# Minibinder substitutions against Anaeramoeba flamelloides frataxin

Target, frataxin: MKATSREIFSTPTEEPLTSQSNNFSEIERESFSKEMITEEYQPIYSEDRHTLVNFSQLAEKKLKELLTYLRQFEDDFISYDENYETFLEKGLLSIFFSLKGNYIINKHSGTQKIWFVSPLSGNDTFFYDCKVSNWINSEGQNLDQRLENELEIIIGKH

Starting binder: SKKEEFKKELKKIKRKEHKLYFKLKEFLDEIMEEIQEVYEEKEEGELSEEEAEEALEELIEEKEEGMADFYQALAQIQQEHQKVLRKYQ

All structures and the effects of each substitution were inferred from computational predictions rather than measured.

## 1. L24I and Q82W

In the starting baseline, binder L24 (helix 1) rested against target F9, and binder Q82 (helix 2) hydrogen-bonded to the backbone of target K100. The pair was annotated as strongly affinity-reducing in the prediction. The design could not be placed reliably. Isoleucine's branching may have fitted poorly, or tryptophan may have sacrificed the hydrogen bond.

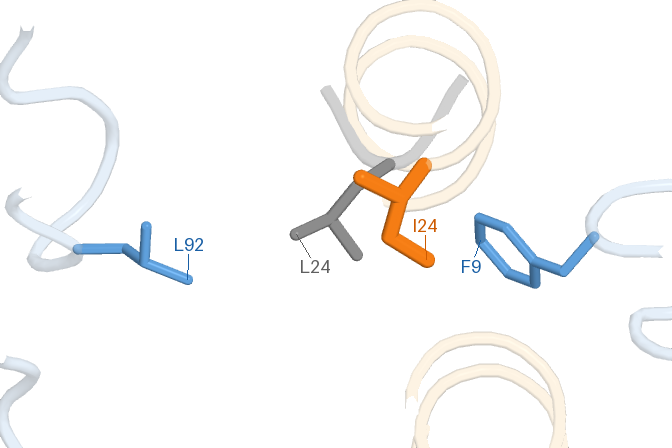
L24I overlaid on the baseline pose near target F9 and L92, with the old side chain gray, the new one orange and target residues blue. In every panel, a dashed line is a polar contact in that particular model; the text goes by what most predictions agree on, which may be fewer bonds.

## 2. Y71R

Binder Y71 (helix 2) lay against target F32 and hydrogen-bonded to target N106. Y71R looked like a large step backward for predicted binding. No dependable pose emerged, but a positive charge plausibly suited this partly aromatic surface poorly.

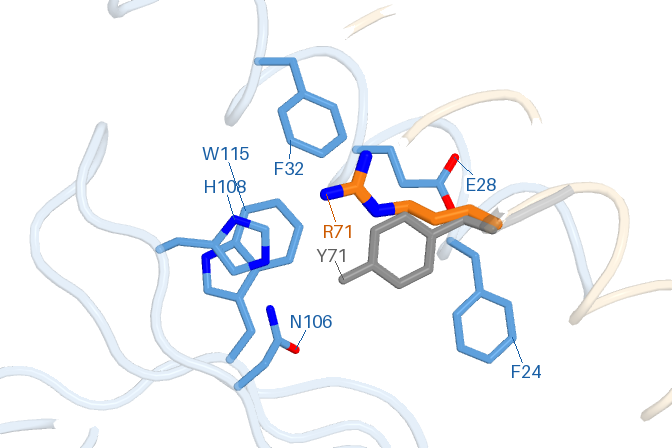
Y71R overlaid on the baseline pose near target F24, F32, N106 and W115.

## 3. D69L and F70D

Both helix 2 residues touched target F9, and binder D69 also hydrogen-bonded to target S5 and the R6 backbone. What the pair did was sharply reduce modelled binding, leaving the pose uncertain. Leucine's side chain cannot hydrogen-bond, and aspartate is a poor partner for an aromatic face, so either could have been responsible.

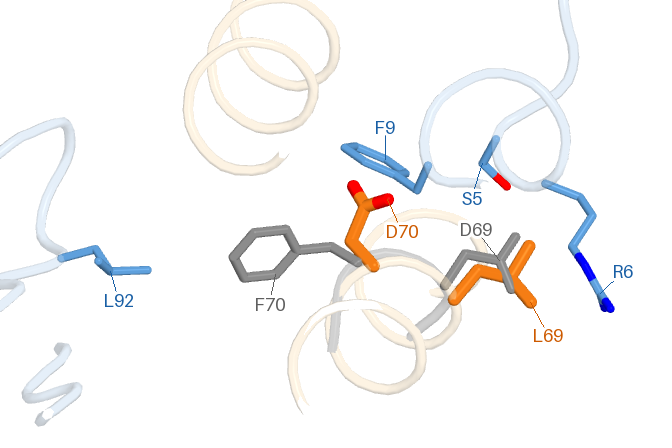
D69L and F70D overlaid on the baseline pose near target S5, R6 and F9.

## 4. K63L and H81S

On helix 2, binder K63 had no lasting partner, while H81 met target F96, S98 and G101 and hydrogen-bonded to the S98 backbone. The takeaway was that predicted binding deteriorated. The new contacts were unresolved. Serine may have been too short to replace histidine, although its effect was not isolated.

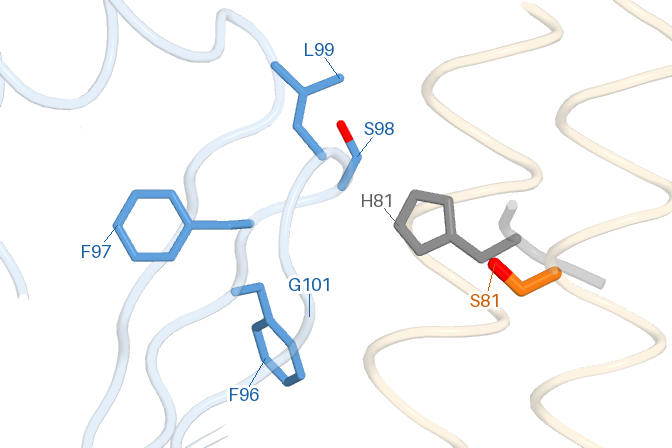
H81S beside target F96, S98 and G101.

## 5. Y21E and Q79K

Binder Y21 (helix 1) contacted target F87 and S94 and hydrogen-bonded to N102, while binder Q79 (helix 2) grazed target L17 and S21. This design was predicted to bind better and became the baseline.

Binder E21 stayed against target F87 and hydrogen-bonded to S94, whereas binder K79 remained peripheral. Elsewhere, binder L74 gained target F24, but binder Q76 lost its hydrogen bond to target T11. Glutamate may have suited the serine hydroxyl, though neither substitution was tested alone.

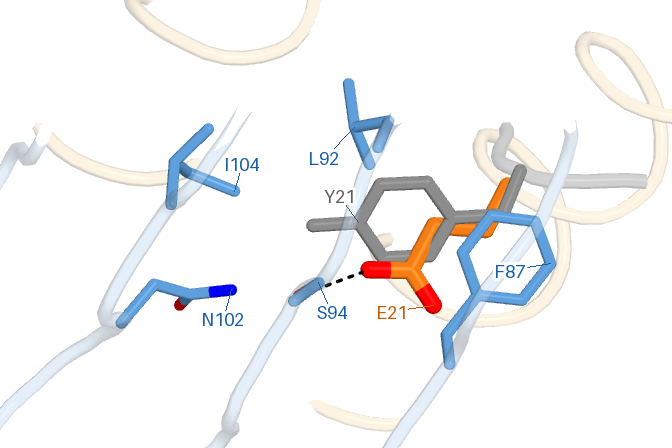
Y21E beside target F87, S94 and N102.

## 6. L28R, Y39N and E64Q

Binder L28 (helix 1) leaned on target K90, binder Y39 (helix 1) had no consistent contact, and binder E64 (helix 2) touched target F32. The substitutions badly hurt computed binding, and no reliable complex resulted. Repulsion between the new arginine and target K90 was one possible cause.

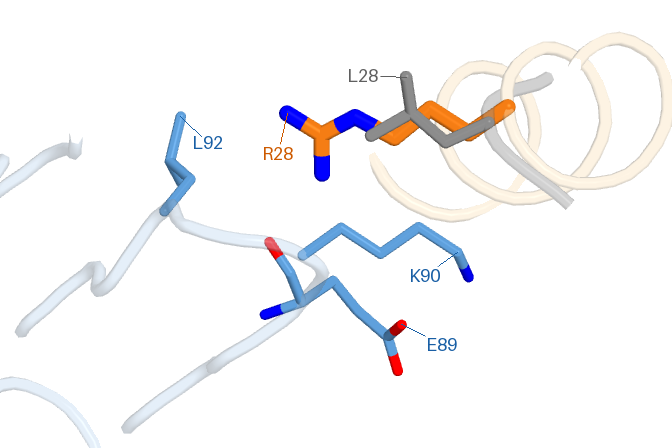
L28R overlaid on the baseline pose near target E89, K90 and L92.

## 7. L20M, I60V and L85H

Binder L20 (helix 1) touched target F9. On helix 2, I60 met target I37, and binder L85 met target L99 and K100. The prediction marked the trio as strongly affinity-reducing. Without a trustworthy pose the cause stayed unclear, though each substitution altered the shape, size or polarity of a hydrophobic contact.

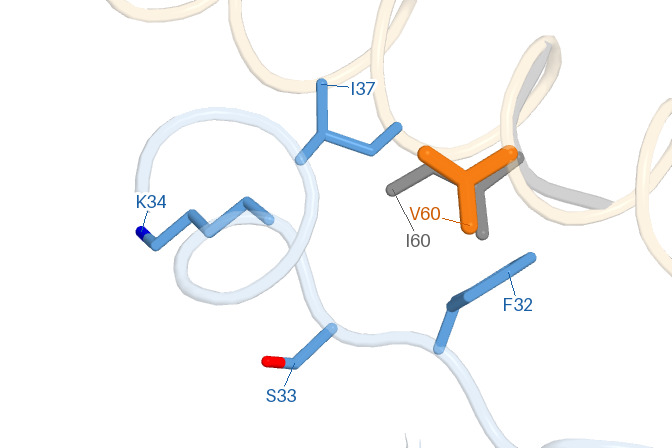
I60V overlaid on the baseline pose near target F32 and I37.

## 8. E17L and Y71L

Binder E17 (helix 1) touched target F96 and hydrogen-bonded to N102. Binder Y71 now lay against target F24, I27 and L92, still bonded to N106. The design looked like an improvement in predicted binding and became the baseline.

The pose shifted. Binder L17 kept the contact with target F96, binder L71 only brushed target L92 and I104, and salt bridges to target K2 disappeared. Leucine may have suited the F96 ring better than glutamate. Tyrosine at 71 proved dispensable here, suggesting that design 2 suffered from arginine itself.

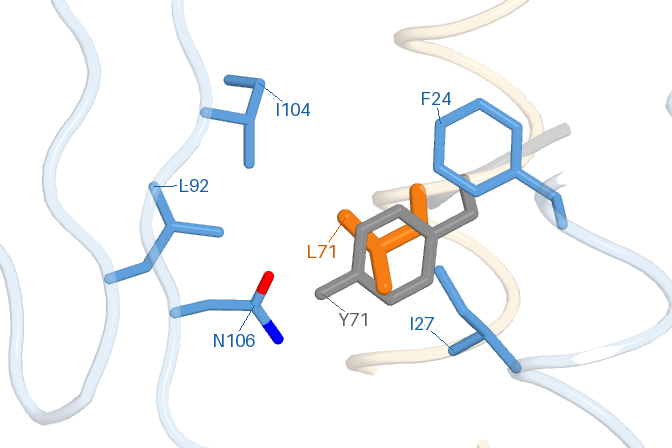
Y71L beside target F24, I27, L92, I104 and N106.

## 9. G66I and Q78Y

On helix 2, binder G66 skimmed target S5 and F9, and binder Q78 skimmed target N102 and I104. Their replacement greatly reduced modelled binding. The binder adopted a different pose, with I66 lacking a stable partner and Y78 scarcely reaching target N102 and P119. Added bulk at either position may have disrupted the earlier fit.

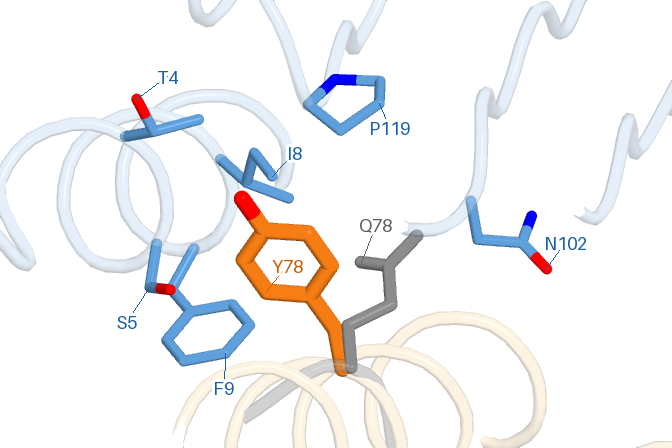
Q78Y near target F9, N102 and P119, with the old binder overlaid on the new pose.

## 10. H18R, K25I and Q78M

On helix 1, binder H18 hydrogen-bonded to target E85, and binder K25 rested on target E89. Binder Q78 lightly touched target N102 and I104. The upshot was that predicted binding improved, making this the baseline.

In a shifted pose, binder R18 formed a salt bridge with target E85 and touched F87. Binder I25 stayed against target E89, and binder M78 reached target V117. Charge pairing and added hydrophobic packing were both plausible contributors.

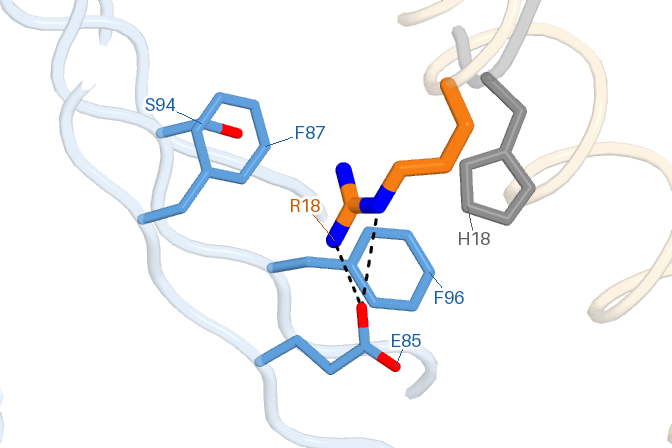
H18R beside target E85, F87 and F96.

## 11. K63E

Binder K63 by now formed salt bridges with target E39 and E40. The K63E design was expected to bind better and was carried forward as the baseline.

The pose moved again. Binder E63 settled against target H108 and G110, hydrogen-bonding to the backbone of S109, G110 and T111 and to the T111 side chain. Binder L28 and M32 also joined this region, while binder M78 left target V117. A carboxylate can accept hydrogen bonds from a loop's backbone amides, which lysine cannot, and this probably explained the gain.

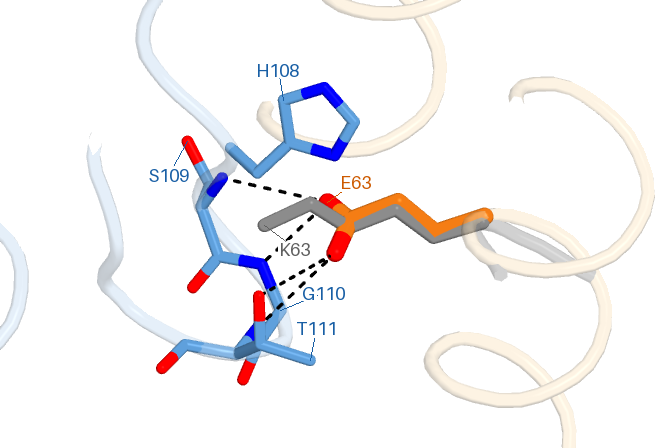
K63E beside target H108, S109, G110 and T111, with the old binder overlaid on the new pose.

## 12. K12I

Binder K12 (helix 1) made no persistent contact with the target. The substitution was roughly neutral for predicted binding and was not kept. Isoleucine found no partner either, so the position probably mattered little to the interface.

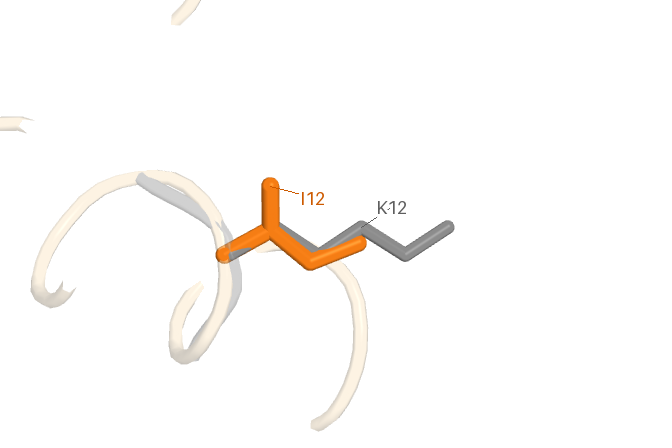
K12I, with the old binder overlaid on the new pose and no target residue near enough to draw.

## 13. L24V and L85F

Binder L24 sat against target F9 and L92, and binder L85 against target L99. The computed annotation for this pair was affinity-reducing. As the pose shifted, binder V24 kept target L92 but lost F9, while binder F85 still met target L99. Together with design 1, this suggested that β-branched residues fitted position 24 poorly, although both designs carried another substitution.

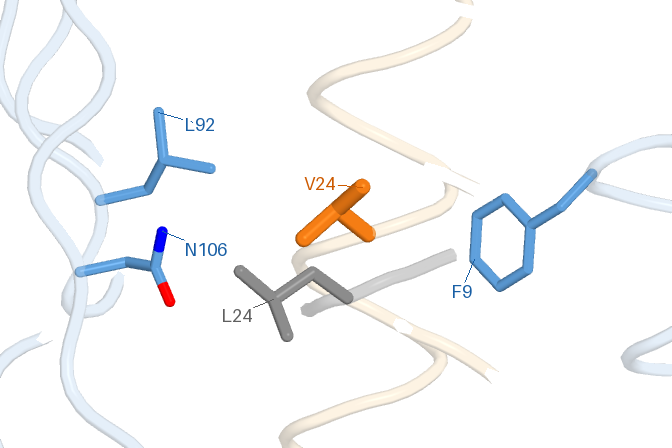
L24V beside target F9, L92 and N106.

## 14. E63P

Binder E63 held the target's S109–T111 loop through hydrogen bonds. E63P looked like a major setback for modelled binding. Proline retained the contact with target H108 but none of those bonds. This supported a role for the carboxylate, though proline may also have distorted helix 2.

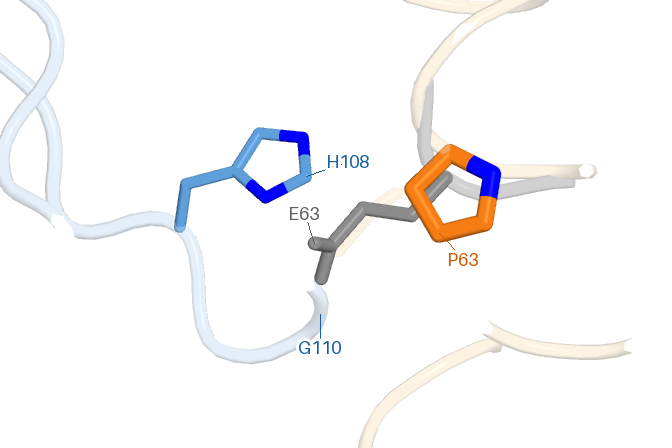
E63P beside target H108 and G110, with the old binder overlaid on the new pose.

## 15. R18H and Y39F

Binder R18 paired with target E85 and touched F87, while binder Y39 now lay along target D48, R49 and L52. The substitutions left predicted binding about as it was, and the baseline stayed.

Binder H18 only grazed arginine's former partners, while binder F39 kept tyrosine's contacts and added target E47. Either the salt bridge mattered little in this pose or phenylalanine offset its loss.

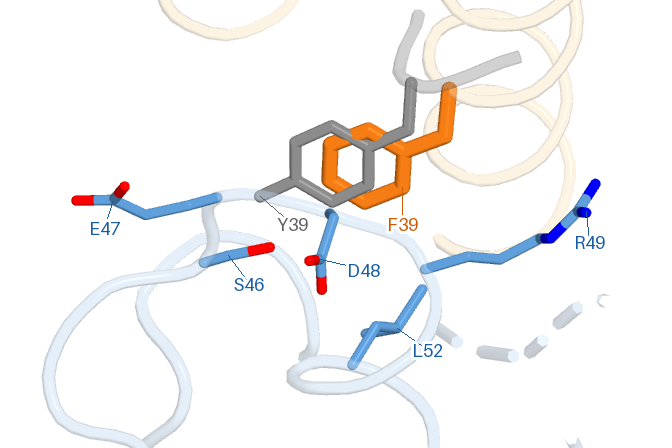
Y39F beside target E47, D48, R49 and L52.

## Final design and what the predictions favored

Design 11 was the best overall, with predicted binding far better than the start. It carried E17L, H18R, Y21E, K25I, K63E, Y71L, Q78M and Q79K.

Final binder: SKKEEFKKELKKIKRKLRKLEFKLIEFLDEIMEEIQEVYEEKEEGELSEEEAEEALEELIEEEEEGMADFLQALAQIMKEHQKVLRKYQ

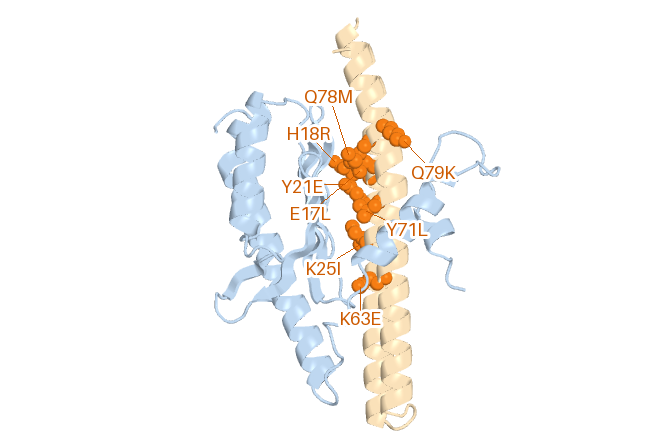
The final complex, with the target pale blue, the binder pale orange and the substituted side chains as orange spheres.

The predictions most clearly favored glutamate at binder position 63, hydrogen-bonded to the target's S109–T111 loop. Other preferences rested mainly on contacts and combined substitutions. Target F9 called for hydrophobic neighbors, supplied by binder L20, L24, F27 and F70, with binder D69 bonding to target S5 and R6 nearby.

Across the target's strands, the favored arrangement was aliphatic side chains at binder 17, 25, 71 and 74, glutamate at binder 21 facing target S94 and N102, and positive charge near target E85. Binder H81 and L85 covered target S98 and L99.

The predictions argued directly against arginine at binder 71 and proline at 63. Less certainly, they disfavored β-branching at 24, arginine at 28, bulk at 66, tyrosine at 78, and replacing binder D69, F70, H81 or L85.